How can a small helical protein hold a surface where aromatic and methionine side chains lie among charged groups and exposed backbone? Covering the oily parts is favorable, but any polar group cut off from water needs a new partner. This site on a bacterial NAD(P)-binding domain-containing protein poses that problem to a 63-residue minibinder.

Target sequence: MKKVIVLGATGHTAREIITRLLEQDDVELTLFARNAKRLSGFHGERVHVVEGDARNLDDLKAAIRGQDVVINAMGGMDLGNLTEGVVQVMEELGVRRIIAISAGGIYDELPEPFNAWDKDMVGYTRPTNRKTAEVIEKPSLDYTLLRPVWLTNKPTEEVELTRKGETFKGTETSRASLGRFIADLVKHPGRHVNEDLGISQPHTDGDRPAAYR

Starting binder: GGEAEVEAISAKVSKMAPGDLKLKDEHDKLLALKAASKDPGLTKRIEEAMFVIQRMVYKAMFH

Structure prediction before any mutation:
Amino acid sequence: MKKVIVLGATGHTAREIITRLLEQDDVELTLFARNAKRLSGFHGERVHVVEGDARNLDDLKAAIRGQDVVINAMGGMDLGNLTEGVVQVMEELGVRRIIAISAGGIYDELPEPFNAWDKDMVGYTRPTNRKTAEVIEKPSLDYTLLRPVWLTNKPTEEVELTRKGETFKGTETSRASLGRFIADLVKHPGRHVNEDLGISQPHTDGDRPAAYR
Amino acid sequence: GGEAEVEAISAKVSKMAPGDLKLKDEHDKLLALKAASKDPGLTKRIEEAMFVIQRMVYKAMFH
């Protein structure tokens, strides 16, 4: 059994991750969130719902102890600081594997004019997402950092990947594709270890995501 | 002028849901007003109105 914890388990992206992980017969899931009532739809012998606060290191320690994989699907303006606490706990407990969601644009890597538009709309979030990458990308961890852009609820699971240092491609990332990609990383533990990847949908290049044109 | 238009946009935005895709139209109007503004006080009010929209969009699109 692979023991996997999802941090930020109440989010819409987390739902796509959880549903696809539960398709794997050898996964035992811990779902960590501040408001556990919103997780009542997830149940079964392989699902453990834990109510806790990621600002509280004792809550994190109790939830992360013994886990094989940490999936950081948290969001918000404090993400970088919360992630720093997660890494501290992982280092203390000897838990090495983390899959974390940051954001495209944190390296100014989006092509123009999309980069300028993204900065105007959500650029104030880049520092916390940049800090998430900085604290995750350490020799003490077996990390995969994902940099999605504008999230959609389109059903496509196709992805286009770009490496750190490459110009980003695409303007949209479906939540379904993040869920599939992350579930596949759990299924195949050697994939994309110690990689920082831009992740988006093929054929979504443009000045803005399609919904904003 | 410009202050009245910012007030009208803010009033409209206050009635919109965070996931309303038409928020980008209002943000684009504010961007144009900001580019034309020569009054630091008006510019600040425009930026505050833009930030309200940005927070709404972030809440809807990145959770």

Every structure here, and every gain, loss or unchanged result, is estimated by computation rather than measured. Each trial makes one or more swaps in the incumbent, the best binder so far.

## Trial 1: Asp28 and Phe62

Binder Asp28 forms a salt bridge with target Arg208, and binder Phe62 rests on target Val122 and Trp150. What follows from Asp28Gly with Phe62Asp?

The pair is a predicted loss, with no reliable placement on the target. Removing either the charge pair or the aromatic contact could be responsible.

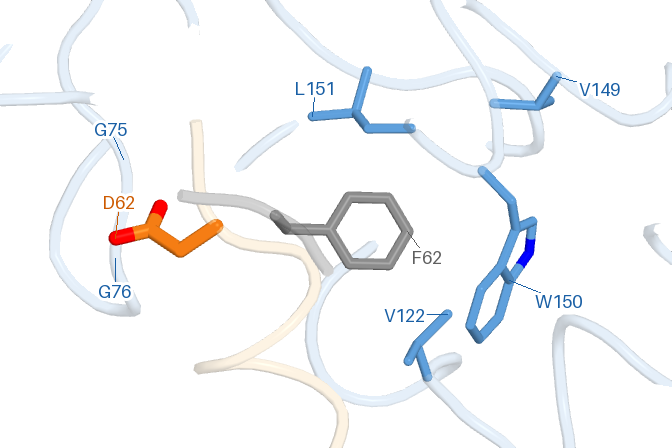
Phe62Asp near target Val122 and Trp150, with the old side chain gray, the new one orange and target residues blue. Only one of the repeated predictions is pictured each time, with dashes for its possible hydrogen bonds; the discussion ignores those that don't recur across predictions.

## Trial 2: His27

His27, in the binder's second helix, lies against target Asp120 and Met121. How does His27Asn fare?

It is expected to hurt. The binding arrangement is uncertain, but a small amide may cover Met121 less well than the ring.

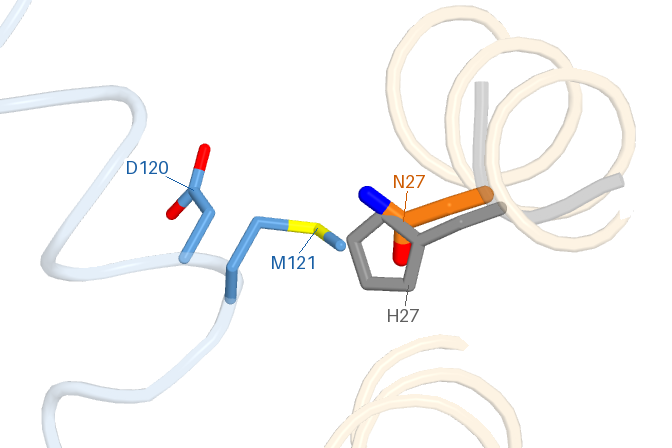
His27Asn beside target Asp120 and Met121.

## Trial 3: Gln54

Gln54, in the binder's third helix, hydrogen-bonds to target Asp120's backbone and contacts Met121 and Tyr124, also bonding to the latter through its own backbone. What does Gln54Trp do?

It brings a large predicted loss and leaves the complex ill-defined. The bulky indole probably cannot reproduce the amide's bond in that space.

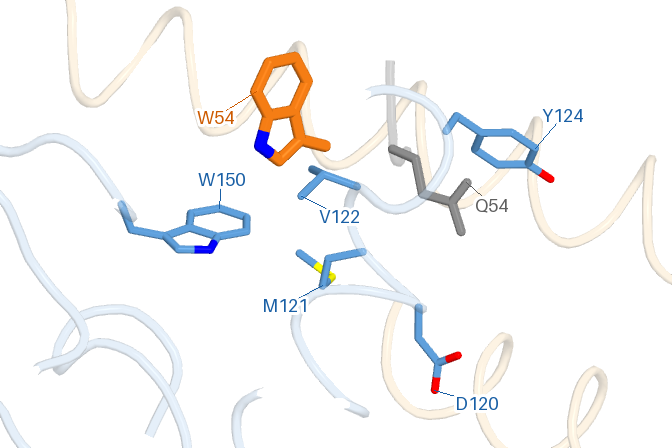
Gln54Trp among target Asp120, Met121 and Tyr124.

## Trial 4: His27 again

What if His27Trp enlarges the binder ring that meets target Asp120 and Met121?

The variant is a poorer predicted binder, with no dependable contacts to inspect. Since smaller and larger replacements both lose, histidine's particular size and polarity may suit this spot.

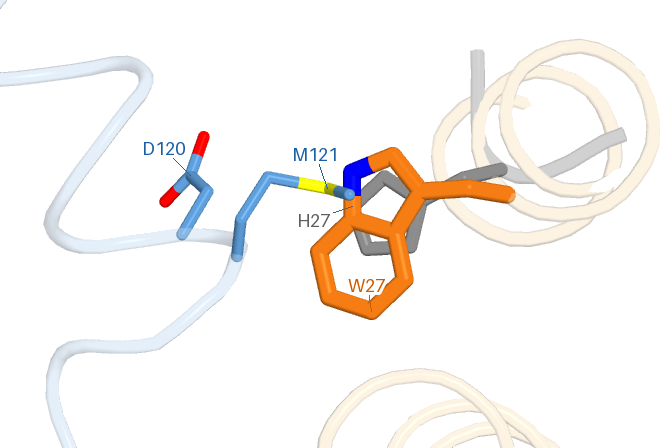
His27Trp beside target Asp120 and Met121.

## Trial 5: Ala60

Ala60, in the binder's third helix, only grazes target Arg175. What is the effect of Ala60Asp?

It is predicted to diminish binding sharply, and no clear arrangement emerges. Despite the nearby positive charge, there may be too little room or water for a carboxylate.

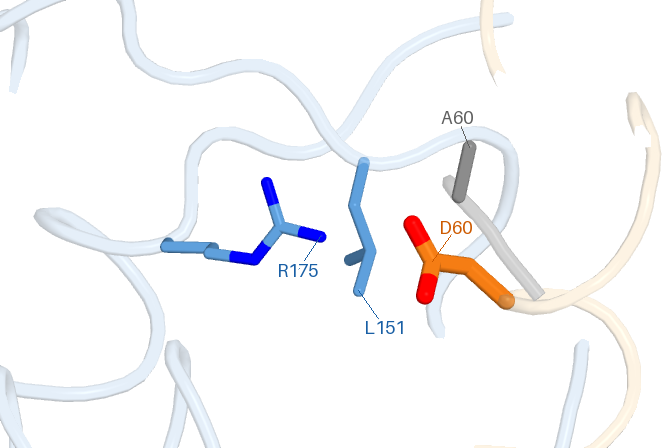
Ala60Asp, overlaid on the incumbent's pose, near target Leu151 and Arg175.

## Trial 6: Lys24

Lys24, in the binder's second helix, touches target Tyr212 and sits near the similarly charged Arg208. How does Lys24Phe compare?

It yields a large predicted gain and becomes the incumbent. Phe24 nestles among target Trp117, Met121, Trp150 and Tyr212, although binder Leu21 loses contact with target Ala211, and binder His27 with target Asp120. Filling an aromatic hollow while removing repulsion likely outweighs those losses.

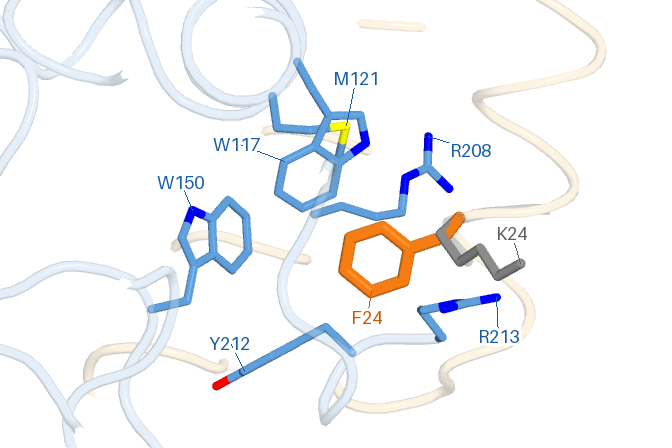
Lys24Phe among target Trp117, Met121, Trp150, Arg208 and Tyr212.

## Trial 7: Arg55 and His63

Binder Arg55 brushes target Tyr124, while the binder's terminal His63 now only skims target His12 and Arg175. What comes of Arg55Lys with His63Ser?

This is a better predicted binder, and both swaps are kept. Lys55 stays marginal, but Ser63's backbone hydrogen-bonds to His12's backbone and to Arg175. A smaller terminal residue may settle closer, though neither swap is tested alone.

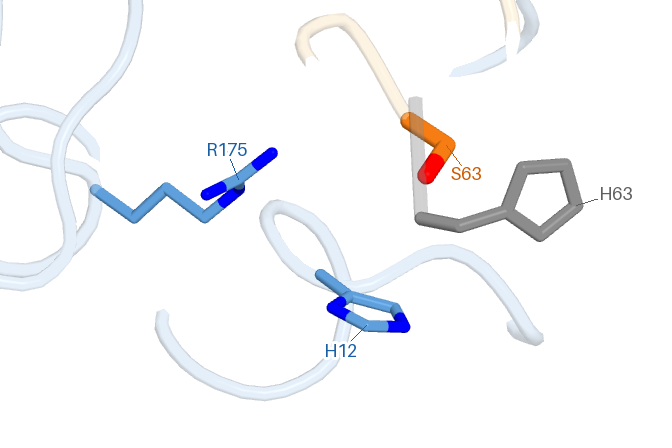
His63Ser near target His12 and Arg175.

## Trial 8: Lys55 and Ser63

With binder Lys55 skirting target Tyr124 and binder Ser63 bonded to target His12 and Arg175, what do Lys55Ile and Ser63Ala do?

Together they are expected to hurt. Ile55 remains peripheral, and Ala63 loses the backbone bonds. Serine may favor the terminal shape that allows them, but isoleucine could share the blame.

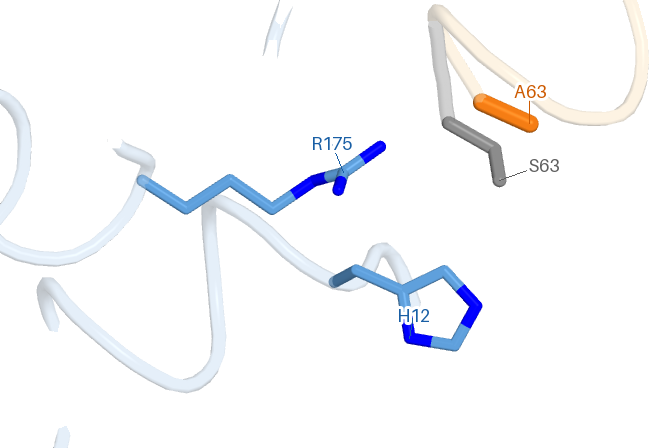
Ser63Ala near target His12 and Arg175.

## Trial 9: Leu31

Leu31, in the binder's second helix, scarcely reaches target Asp120. How does Leu31Glu fare?

A predicted loss results. Glu31 puts a negative charge near Asp120, so repulsion is the likely cause.

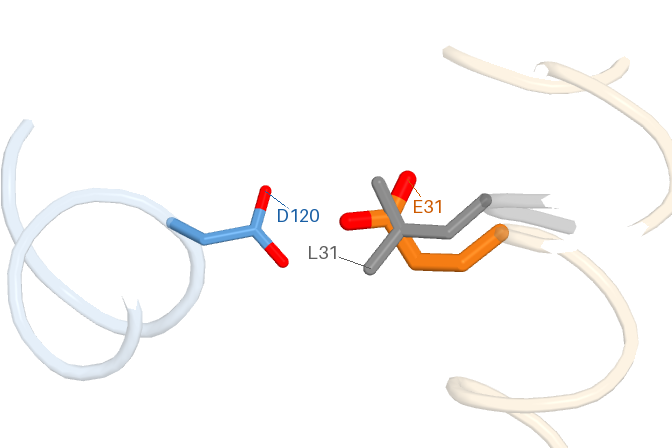
Leu31Glu beside target Asp120.

## Trial 10: Gln54 again

Binder Gln54 still bonds to target Asp120 and Tyr124 and lies against Met121. What about Gln54Tyr?

The variant is a far poorer predicted binder and cannot be placed with confidence. As with tryptophan, a rigid ring seems unable to stand in for the flexible amide.

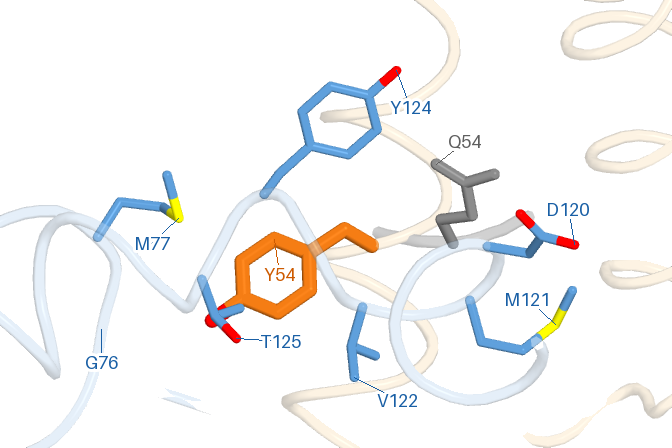
Gln54Tyr among target Asp120, Met121 and Tyr124.

## Trial 11: His27 and Leu31

Binder His27 contacts target Met121, and binder Leu31 lies at the edge of target Asp120. What happens with His27Asp and Leu31Asp?

The predicted loss is large, and the geometry is unresolved. Added carboxylates plausibly repel Asp120, and aspartate also tends to destabilize helices.

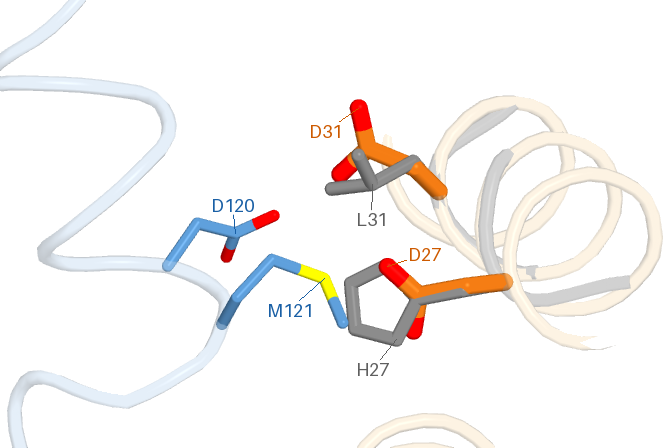
His27Asp and Leu31Asp, overlaid on the incumbent's pose, near target Asp120 and Met121.

## Trial 12: Lys55

Binder Lys55 makes only glancing contact with target Tyr124. What does reversing its charge through Lys55Glu do?

Predicted binding is essentially unchanged, and the incumbent stays. Glu55 is just as peripheral, suggesting that charge matters little here.

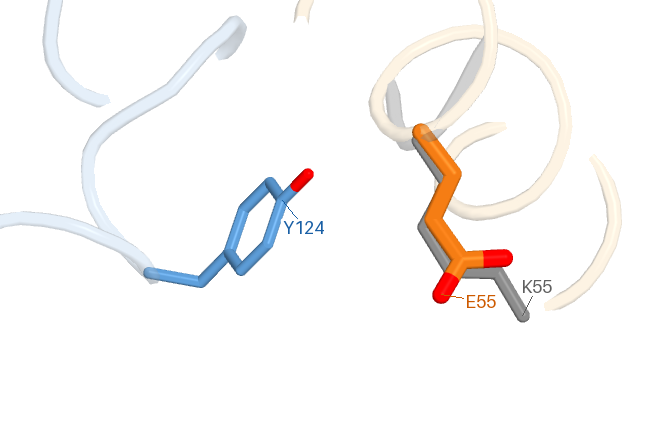
Lys55Glu near target Tyr124.

## Trial 13: Asp28 and Tyr58

Binder Asp28 pairs with target Arg208, while binder Tyr58 hydrogen-bonds to target Gly76's backbone and rests against Val122 and Thr125. How do Asp28Leu and Tyr58Phe compare?

They are predicted to diminish binding greatly, leaving no trustworthy structure. Each removes a polar group that has a partner, so either or both could explain it.

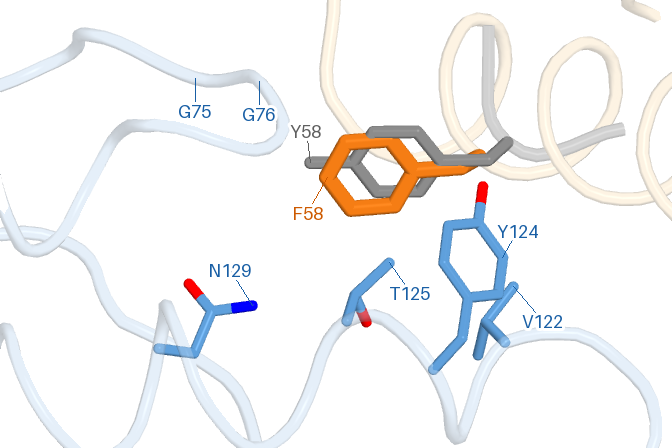
Tyr58Phe near target Gly76, Val122 and Thr125.

## Trial 14: Phe51 and Met61

In the binder's third helix, Phe51 leans on target Tyr124, and Met61 on target Trp150 and Tyr212. What follows from Phe51Met with Met61Ala?

The combination is expected to hurt. Met51 still meets Tyr124. Ala61 keeps Trp150 and gains a backbone bond with target Leu151, while binder Phe62 picks up target Val122. Losing the reach to Tyr212 may outweigh these additions, though the swaps' effects cannot be separated.

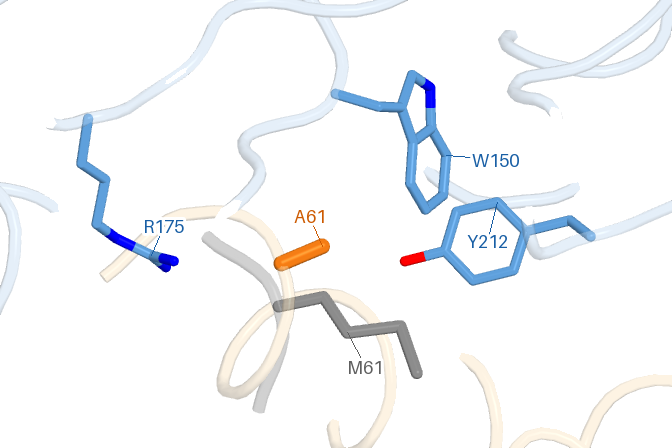
Met61Ala near target Trp150, Arg175 and Tyr212.

## Trial 15: Leu31 again

Binder Leu31 still hardly meets target Asp120. What is the effect of Leu31Lys?

It is predicted to boost binding and is carried forward. Lys31 lies against Asp120 in a salt bridge, and binder Tyr58 gains packing against target Gly76. Given glutamate's opposite result, charge complementarity is the likely reason.

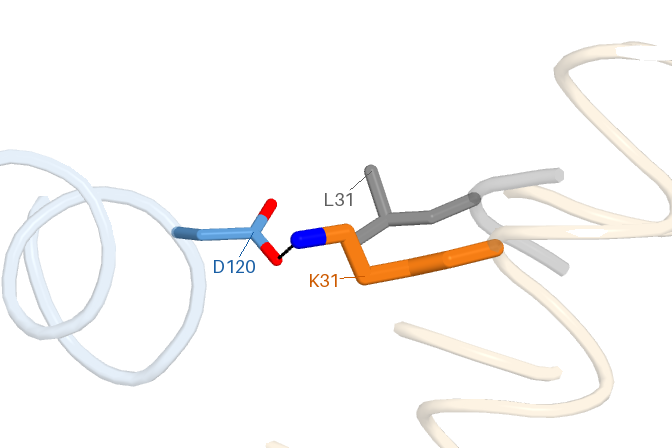
Leu31Lys beside target Asp120.

## Trial 16: Phe51 and Phe62

Binder Phe51 contacts target Tyr124, and Phe62, in the binder's tail, now covers target Val149 and Trp150. What happens when Phe51Tyr and Phe62Tyr add hydroxyls?

The result is a poorer predicted binder. Tyr51 keeps its partner, but Tyr62 shifts to target Leu151. Binder Tyr58 loses target Val122, and binder Ser63 loses its bond to target Arg175. A displaced tail may be the cause, though Tyr51 could contribute.

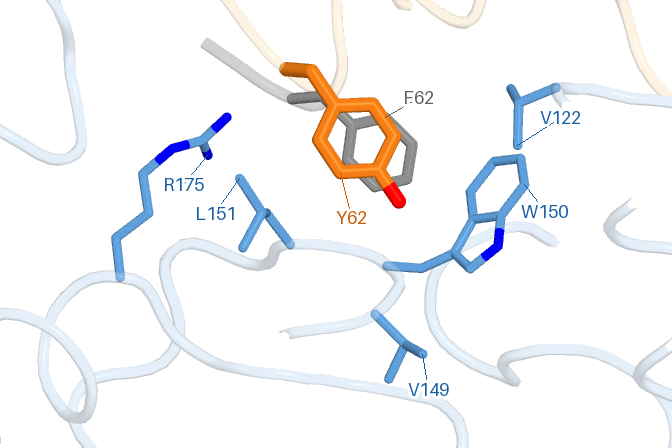
Phe62Tyr among target Val149, Trp150 and Leu151.

## Trial 17: Gln54 and Met61

Binder Gln54 bonds to target Asp120's backbone and touches Met121, while binder Met61 spans target Trp150 and Tyr212. How do Gln54Glu and Met61Ala fare?

They produce a large predicted loss. Glu54 retains only Met121, and Ala61 only Trp150, although binder Phe62 gains target Val122. Charged glutamate cannot donate a hydrogen bond to a backbone carbonyl, which probably adds to any cost of shortening Met61.

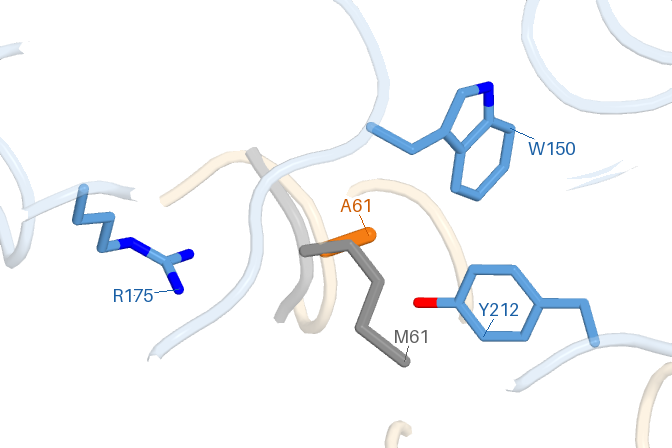
Met61Ala near target Trp150, Arg175 and Tyr212.

## What the target wants

The best design is the incumbent from trial 15. Carrying Lys24Phe, Leu31Lys, Arg55Lys and His63Ser, it is a far better predicted binder than the start, with a confidently modelled interface.

Final binder: GGEAEVEAISAKVSKMAPGDLKLFDEHDKLKALKAASKDPGLTKRIEEAMFVIQKMVYKAMFS

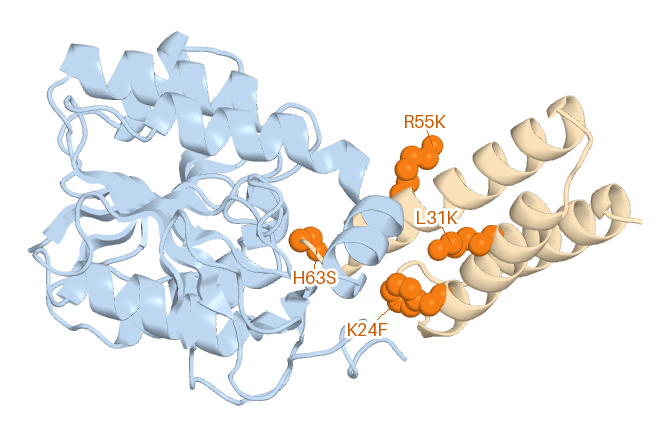
The final complex, with the target pale blue, the binder pale orange and side chains that differ from the start as orange spheres.

The predictions favor a hydrophobic core around target Trp150, built from binder Phe24, Val57, Met61 and Phe62, with the aromatic ring at 24 giving the clearest gain. Around it they favor matched polar groups: binder Lys31 opposite target Asp120, and binder Gln54 donating to that residue's backbone. Binder Asp28 facing target Arg208 and binder Tyr58 bonding to target Gly76 also appear valuable, as does a terminal serine, whose backbone finally bonds to target Thr13 and Arg175. The evidence for binder positions 28, 58 and 61 to 63 comes only from paired swaps.

On the binder, the predictions also favor keeping histidine at 27 and alanine at 60, while 55 tolerates either charge. They argue against large rings at 54, acidic side chains at 31 or 60, and probably glutamate at 54 or trimming or adding polarity to the hydrophobic core.